Researcher: This site on the nucleotidyltransferase domain protein from Carboxydothermus sets a glutamate-rich helix beside a hydrophobic patch, so an antibody must accommodate both charge and nonpolar surface.

The target is: MVPYSEKDIIEQREWLKKRQKRQEEEQKILREEALSKAQEIAEFIREKYGVKDVYLFGSLADENAFFTPISDIDIFIAGKIEGSFFKLVAECVDLAVPFQVHIVLEEDAPASLVEKVYREGKKL

The starting Fv is: VH: QVQLQQPGADLVRPGVSVKLSCKASGYTYPFIYFNWVKQRPGQGLEWIGMILLENGHTRLSQKFKDKATLTVDKSSSTAYMQLSSPTSEDSAVYYCARSDIFSRGLDYWGQGTLVTVSA VL: DIVLTQSPASLTVSLGQRATISCRASKSVTTVLLKKLEWYQQKPGQPPKLLIYRASNLASGIPARFSGSGSRTDFTLTINPVEADDVATYYCQQYYRMTVTFGGGTKLEIK

Predicted complex (target, then binder):
Amino acid sequence: MVPYSEKDIIEQREWLKKRQKRQEEEQKILREEALSKAQEIAEFIREKYGVKDVYLFGSLADENAFFTPISDIDIFIAGKIEGSFFKLVAECVDLAVPFQVHIVLEEDAPASLVEKVYREGKKL
Amino acid sequence: QVQLQQPGADLVRPGVSVKLSCKASGYTYPFIYFNWVKQRPGQGLEWIGMILLENGHTRLSQKFKDKATLTVDKSSSTAYMQLSSPTSEDSAVYYCARSDIFSRGLDYWGQGTLVTVSA
Amino acid sequence: DIVLTQSPASLTVSLGQRATISCRASKSVTTVLLKKLEWYQQKPGQPPKLLIYRASNLASGIPARFSGSGSRTDFTLTINPVEADDVATYYCQQYYRMTVTFGGGTKLEIK
């Protein structure tokens, strides 16, 4: 194998820096889109299903967590809904594309999750 | 680099469904939405719907839900829009335009297909 | 559906002056992080061209004399100074909840 020249090493480092900066910008864009969708979904749930409070939890609620295209938008619904939960979930899945969405009703959630959402969740 | 290829014109008999195509090339991201936009002569822009190339997920305008059917062929990077039961009201230019999760807005447009529904 | 009302419907300005186009949404198109409103330019016989995305960001290749502002329901496209090449129809567009609508358009003419 022929050793790389000093110029070749510098050019490779610059290429890698540009690639990394682009990946960081794409990650920021993904997070912004996911947060925006979470807010739209929360508004939809309140309007159609008679719910007052909807919370974001999971990695998207944590400013320091990575968010990827395969990450879930985690939604917690406080209280009871008016109507079919199955239909609500289907509509939220539709609105969330291309992201995945996970919907949890307070009445169906483990007590530890309920406590964590009220402590650390982001009200939408 | 991104190009959206549409046939320039299509002459259609009333009531006979027509299928318009839009072929994408030169793109670098896999998550592409094809958007379809109608414009009648001297009129504004009307959004028909959009479809995700990756899995065919579709959003349609309420106005067009019974008029338009959107499909994709992932292997050829081609989107299709079928107009059912065309009338003179469907005579228009139909644009396809793309967006993806990383680009903002409809940043690339096809040249449009002029659909003329004969009397 | 969210209705976008553009004003004026047509606008005549002198070369070198400022043109201001308004777009009002029937419902807020703004989340905490994103303003889901875009501006397009269309010349006769051509497809629309993206000018501004997310209310205020200049699209690639668009001159800095184009700018956008606003939030929630009230948005503005500004062209300053107006040049002869700017004769076109301008459209606003929103995409809140993956449902797209366009404004009715504003024709810009030079006197």

Modeller: All structures and binding outcomes here are computed, not measured. Numbering runs sequentially along each chain. Initially, the light chain follows the target helix from Glu32 to Glu47, while the heavy chain covers target Ile29, Leu30 and the stretch from Asp94 to Phe99.

Researcher: What comes of heavy His57→Tyr with light Tyr96→Lys and Met98→Tyr?

Modeller: They are predicted to impair binding severely. Heavy His57 normally hydrogen-bonds to target Asp94, light Tyr96 to target Glu43, and light Met98 rests against target Leu95. The variant has no reliable placement, so its contacts are unknown. The starting Fv remains the working design.

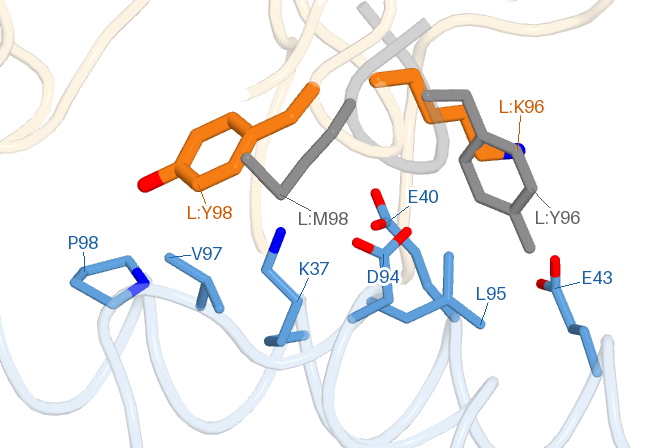
Light Met98→Tyr and Tyr96→Lys near target Glu40, Glu43 and Leu95, with old side chains gray, new ones orange and target residues blue. Here and below, any dashes link polar atoms that lie close in one sampled model; some don't hold up in repeat predictions, and the text doesn't count them.

Researcher: And light Tyr96→Arg with Arg97→Phe, in CDR-L3?

Modeller: This pair is predicted to improve binding and enters the working design. Light Arg96 replaces a hydrogen bond with salt bridges to target Glu40 and Glu43. Light Phe97 keeps the backbone hydrogen bond to target Glu40 but gives up bridges to Glu43 and Glu47, and light Lys27 also loses target Glu43. Positive charge may be better placed at light position 96, though neither edit is tested alone.

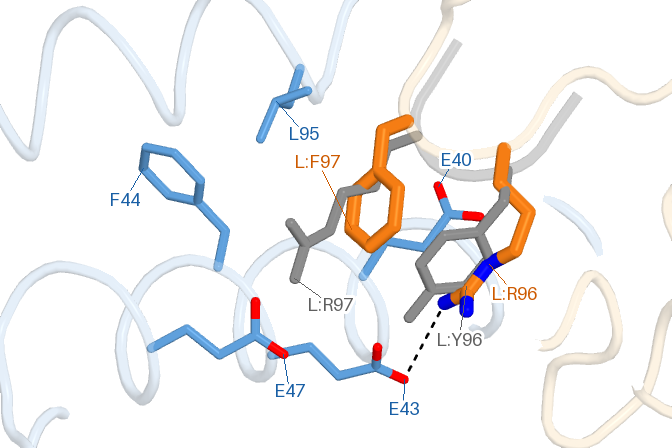
Light Tyr96→Arg and Arg97→Phe beside target Glu40, Glu43 and Glu47.

Researcher: How about light Leu34→Phe and Arg96→Asn?

Modeller: That round is computed to be strongly unfavorable. Light Leu34 lies against target Glu33 and Ser36, where a ring might be crowded, and neutral asparagine cannot replace arginine's salt bridges. Without a dependable structure, both explanations are inferences.

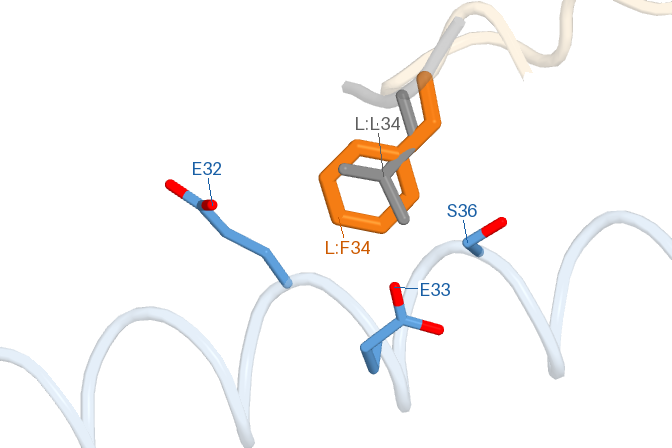
Light Leu34→Phe beside target Glu32, Glu33 and Ser36.

Researcher: What about heavy Tyr33→Arg and Ser103→Leu with light Arg96→Asn?

Modeller: Predicted binding falls sharply. In the working design, heavy Tyr33 hydrogen-bonds to the target Val97 backbone and heavy Ser103 to target Glu33. Both hydroxyls disappear along with light Arg96's charge, and the new arrangement is unresolved.

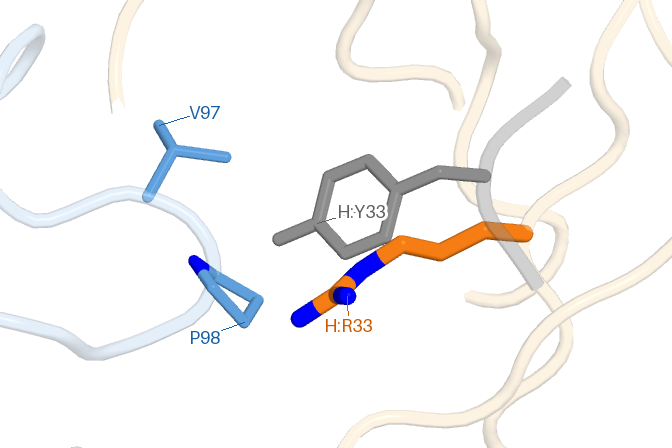
Heavy Tyr33→Arg near target Val97 and Pro98.

Researcher: How do heavy Phe31→Tyr and Arg59→Lys fare with light Phe97→Trp?

Modeller: They are computed to be highly unfavorable. Heavy Phe31 sits against target Pro69 and Pro98, heavy Arg59 pairs with target Asp94, and light Phe97 meets target Glu40. Each edit preserves the general chemistry, yet no credible pose emerges, and the contacts do not explain why.

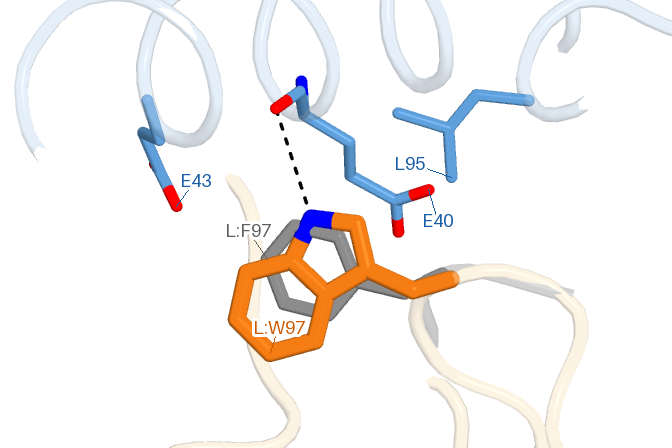
Light Phe97→Trp near target Glu40, Glu43 and Leu95.

Researcher: And light Lys36→Tyr with Phe97→Leu?

Modeller: These are predicted to impair binding greatly. Light Lys36 bridges target Glu33 and Glu40 while hydrogen-bonding to Ser36. Losing its charge could be costly, but light Phe97's ring goes too, and the variant cannot be placed with confidence.

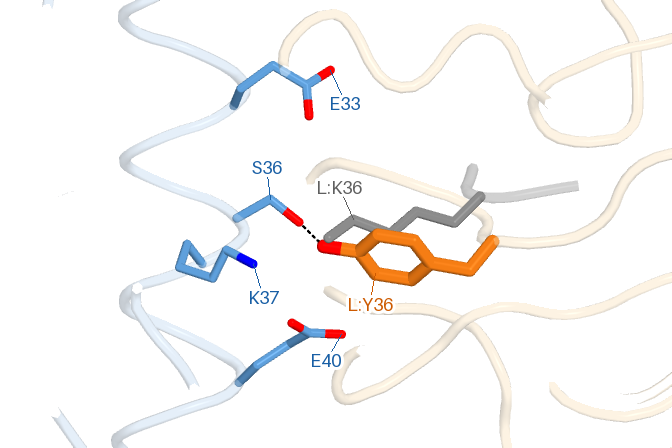
Light Lys36→Tyr among target Glu33, Ser36 and Glu40.

Researcher: What do light Lys27→Phe, Leu34→Lys and Lys36→Asn do in CDR-L1?

Modeller: The computed effect is very unfavorable. The lysines that pair with target Glu47, Glu33 and Glu40 are removed. A new lysine at light position 34 apparently cannot compensate, though there is no trustworthy model of where it points.

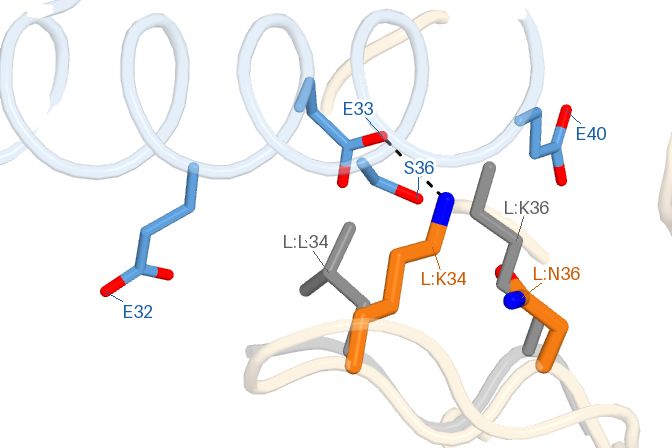
Light Leu34→Lys and Lys36→Asn near target Glu32, Glu33, Ser36 and Glu40.

Researcher: What happens with heavy Tyr33→Thr and Thr58→Val plus light Leu33→Arg?

Modeller: Predicted binding is essentially unchanged, and the edits are not kept. Heavy Thr33 loses the bond to target Val97, heavy Val58 just grazes target Asp94, and light Arg33 leaves target Glu32 without finding a steady partner. Light Thr31 switches its hydrogen bond from target Ser36 to Glu40, and light Val32 loses its bond to target Gln39. Some hydrogen bonds therefore seem dispensable.

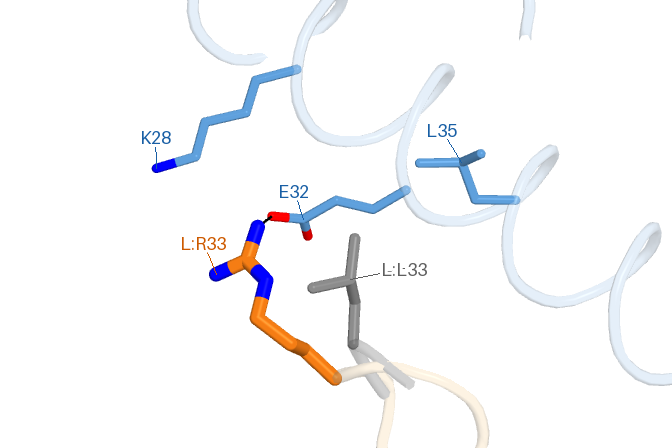
Light Leu33→Arg near target Lys28, Glu32 and Leu35.

Researcher: And heavy Tyr33→Arg with Phe102→Tyr?

Modeller: Together they are predicted to impair binding. Heavy Arg33 only brushes target Val97 and Pro98, without tyrosine's hydrogen bond. Heavy Tyr102 covers target Glu26, Ile29 and Leu30 as phenylalanine does. Since the round with threonine tolerates losing that bond, the cost may lie in adding charge or polarity near nonpolar surface.

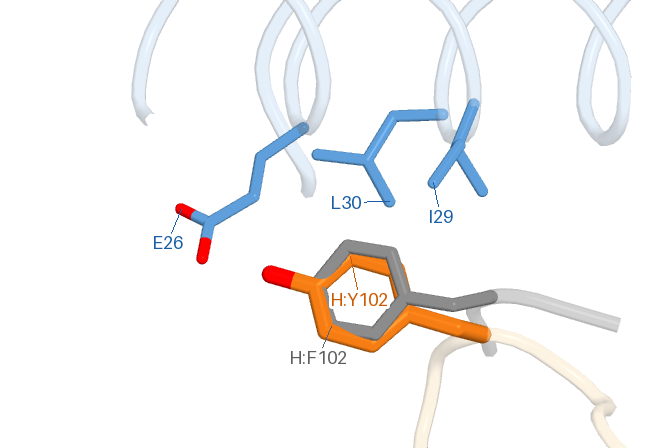
Heavy Phe102→Tyr beside target Glu26, Ile29 and Leu30.

Researcher: What of heavy Arg59→Asn and Ile101→Lys with light Met98→Tyr?

Modeller: This combination is computed to be strongly unfavorable. It removes the charge facing target Asp94, puts lysine where heavy Ile101 nestles against target Leu30 and Pro98, and enlarges the side chain at target Leu95. Burying charge is generally expensive, but no reliable pose confirms that cause.

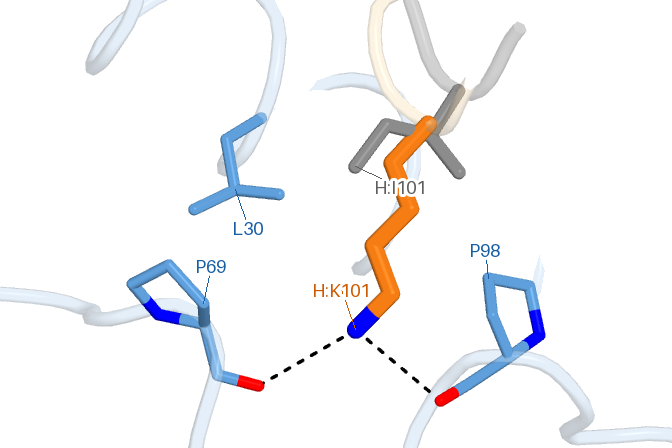
Heavy Ile101→Lys near target Leu30, Pro69 and Pro98.

Researcher: How do light Leu33→Tyr, Leu34→Val and Thr99→Arg turn out?

Modeller: They are computed to be favorable, and all join the working design. Light Tyr33 trades contact with target Glu32 for Leu35 and Ser36, and hydrogen-bonds to target Lys122. Light Val34 touches target Glu32 instead of Glu33, retaining Ser36. Light position 99 has no steady contact before or after. Tyrosine's reach and a smaller neighbor may fit the helix better, although the gain belongs to the whole set.

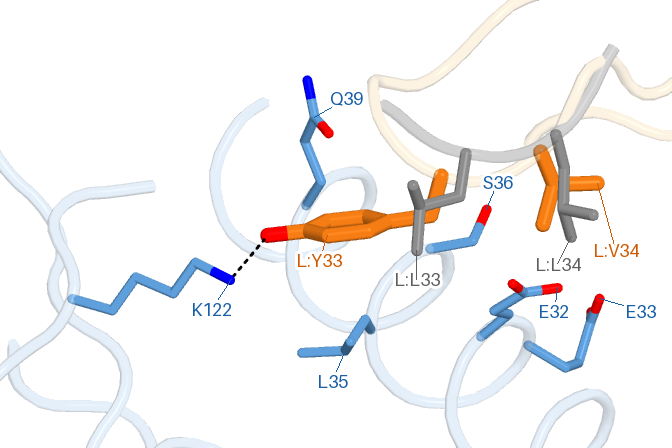
Light Leu33→Tyr and Leu34→Val near target Glu32, Leu35, Ser36 and Lys122.

Researcher: And heavy His57→Val and Phe102→Arg with light Thr31→Met?

Modeller: A large impairment of binding is predicted. Heavy Val57 still touches target Val97 but loses the hydrogen bond to Asp94. Heavy Arg102 gains a salt bridge to target Glu26, while light Met31 reaches target Glu40 but loses the hydrogen bond to Ser36. Light Lys27 and Met98 also lose target Glu47 and Leu95, respectively. The gains apparently cannot offset these scattered losses.

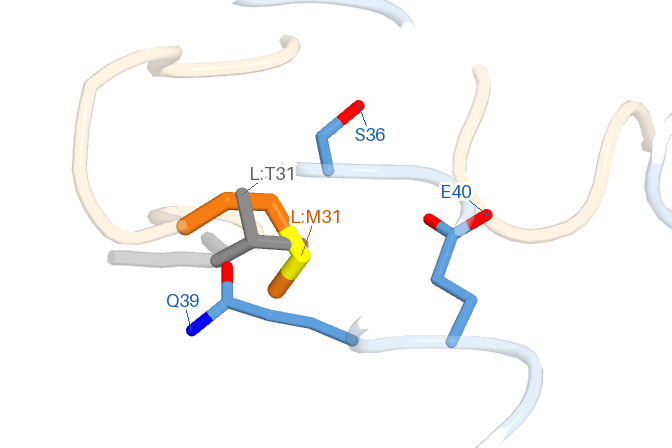
Light Thr31→Met beside target Ser36, Gln39 and Glu40.

Researcher: What about heavy Phe31→Tyr, Asp100→Thr and Ser103→Ile?

Modeller: The round is computed to be roughly neutral, so the working design stands. Heavy Tyr31 keeps target Pro69 and Pro98, and heavy position 100 has no steady partner either way. Heavy Ile103 loses the hydrogen bond to target Glu33, and heavy Arg104 approaches the like-charged target Lys37. Those costs seem small or compensated.

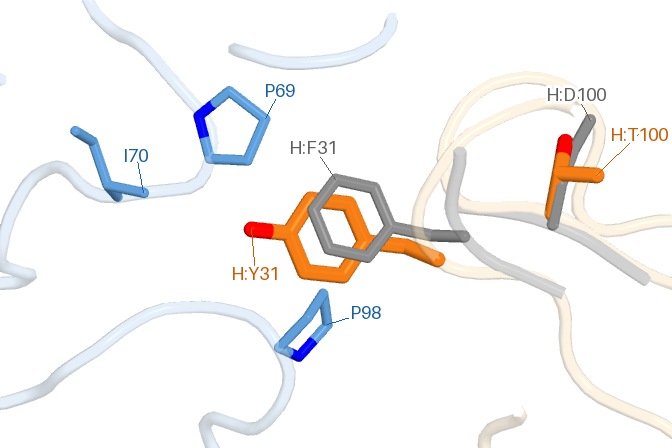
Heavy Phe31→Tyr and Asp100→Thr with target Pro69, Ile70 and Pro98.

Researcher: What if heavy Phe31→Tyr accompanies light Lys36→Tyr?

Modeller: That pairing is predicted to impair binding severely. Heavy Tyr31 again holds both target prolines. Light Tyr36 retains the hydrogen bond to target Ser36 and contact with Glu40, but the salt bridges to Glu33 and Glu40 vanish. With heavy Tyr31 tolerated in the previous combination, the missing charge is the likelier cause.

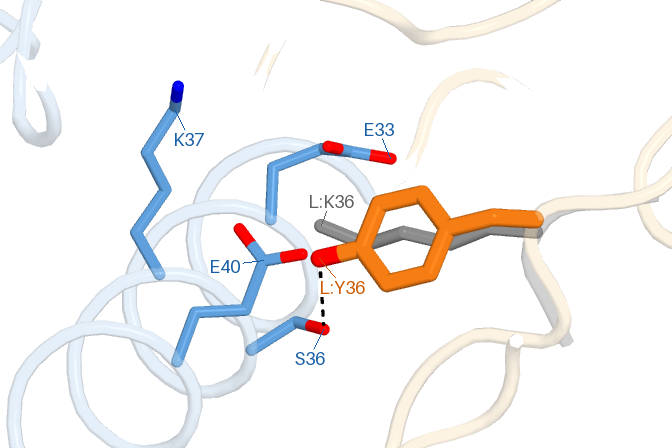
Light Lys36→Tyr beside target Glu33, Ser36, Lys37 and Glu40.

Researcher: And light Tyr33→His, Lys36→Tyr and Met98→Leu?

Modeller: They are computed to be very unfavorable. The same charge is lost, and the side chains meeting target Lys122 and Leu95 change too. The resulting pose is too uncertain to divide the blame.

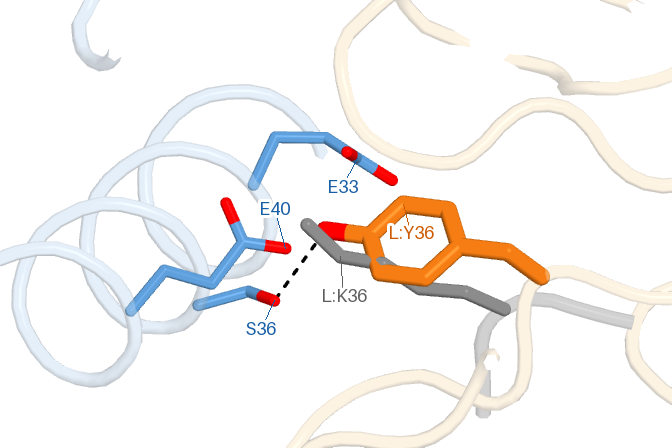
Light Lys36→Tyr near target Glu33, Ser36 and Glu40.

Researcher: How do heavy Ile101→Met and Ser103→Asn fare with light Val34→Tyr?

Modeller: Binding is predicted to suffer greatly. Heavy Met101 keeps target Leu30 and Pro98 but loses Pro69 and Phe99, while heavy Asn103 preserves the bond to target Glu33. Light Tyr34 adds hydrogen bonds to the target backbone at Ile29 and Glu33, yet light Arg54 loses its bridge to target Glu32 and heavy Tyr33 its bond to target Val97. The longer side chains may disturb the overall fit.

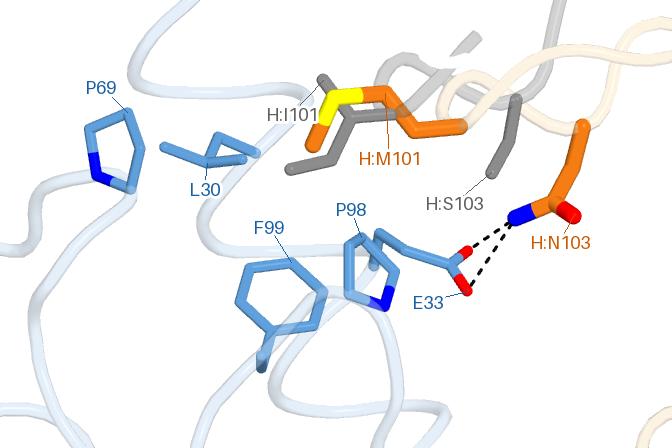
Heavy Ile101→Met and Ser103→Asn near target Leu30, Glu33, Pro69, Pro98 and Phe99.

Researcher: What comes of heavy Phe102→Gly with light Tyr95→Phe and Arg96→Lys?

Modeller: These edits are computed to be unfavorable. Heavy Gly102 merely skims target Ile29, where the ring covers both Glu26 and Ile29. Light Phe95 loses a faint contact with target Glu33, and light Lys96 bridges target Glu43 but no longer Glu40. Reduced packing and charge pairing may both contribute.

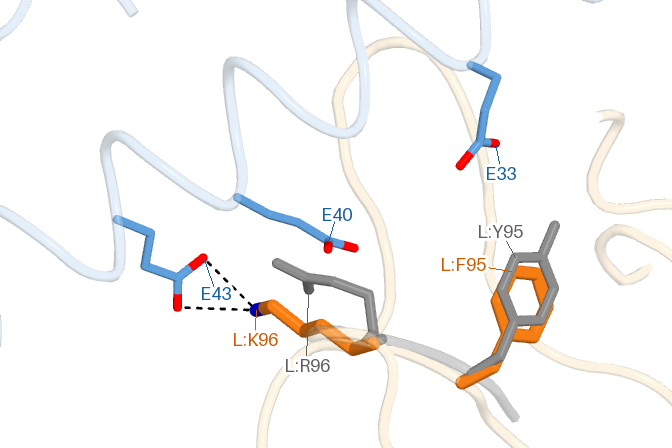
Light Arg96→Lys and Tyr95→Phe near target Glu33, Glu40 and Glu43.

Researcher: Which design is best overall?

Modeller: The one carrying light Leu33→Tyr, Leu34→Val, Tyr96→Arg, Arg97→Phe and Thr99→Arg, with the heavy chain unchanged. It is predicted to bind far better than the start, with moderate confidence in the modelled interface.

Its sequence is: VH: QVQLQQPGADLVRPGVSVKLSCKASGYTYPFIYFNWVKQRPGQGLEWIGMILLENGHTRLSQKFKDKATLTVDKSSSTAYMQLSSPTSEDSAVYYCARSDIFSRGLDYWGQGTLVTVSA VL: DIVLTQSPASLTVSLGQRATISCRASKSVTTVYVKKLEWYQQKPGQPPKLLIYRASNLASGIPARFSGSGSRTDFTLTINPVEADDVATYYCQQYRFMRVTFGGGTKLEIK

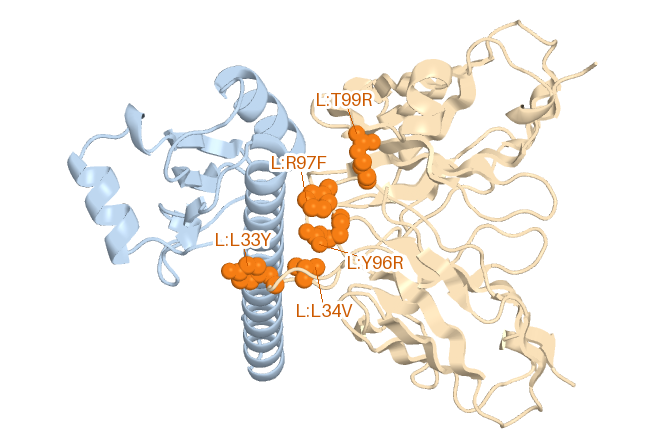
The whole final complex, with the target pale blue, the binder pale orange and side chains differing from the start as orange spheres.

Researcher: So what does this target want from a binder?

Modeller: The predictions favor well-placed positive charge along the acidic helix: light Lys36 between target Glu33 and Glu40, and light Arg96 between target Glu40 and Glu43, supported by light Lys27 and Arg54. They also favor light Tyr33 reaching target Lys122, beside a compact light Val34.

On the heavy chain, they favor branched, nonpolar Ile101 against target Leu30, Pro69, Pro98 and Phe99, flanked by aromatic rings at heavy positions 31 and 102, with heavy His57 and Arg59 as polar partners for target Asp94.

Because every round combines edits, these preferences are inferences. The predictions argue against neutralizing light positions 36 or 96, placing a large ring at light position 34, or introducing charge into the hydrophobic patch. They favor new hydrogen bonds and salt bridges where the surrounding interface stays largely intact.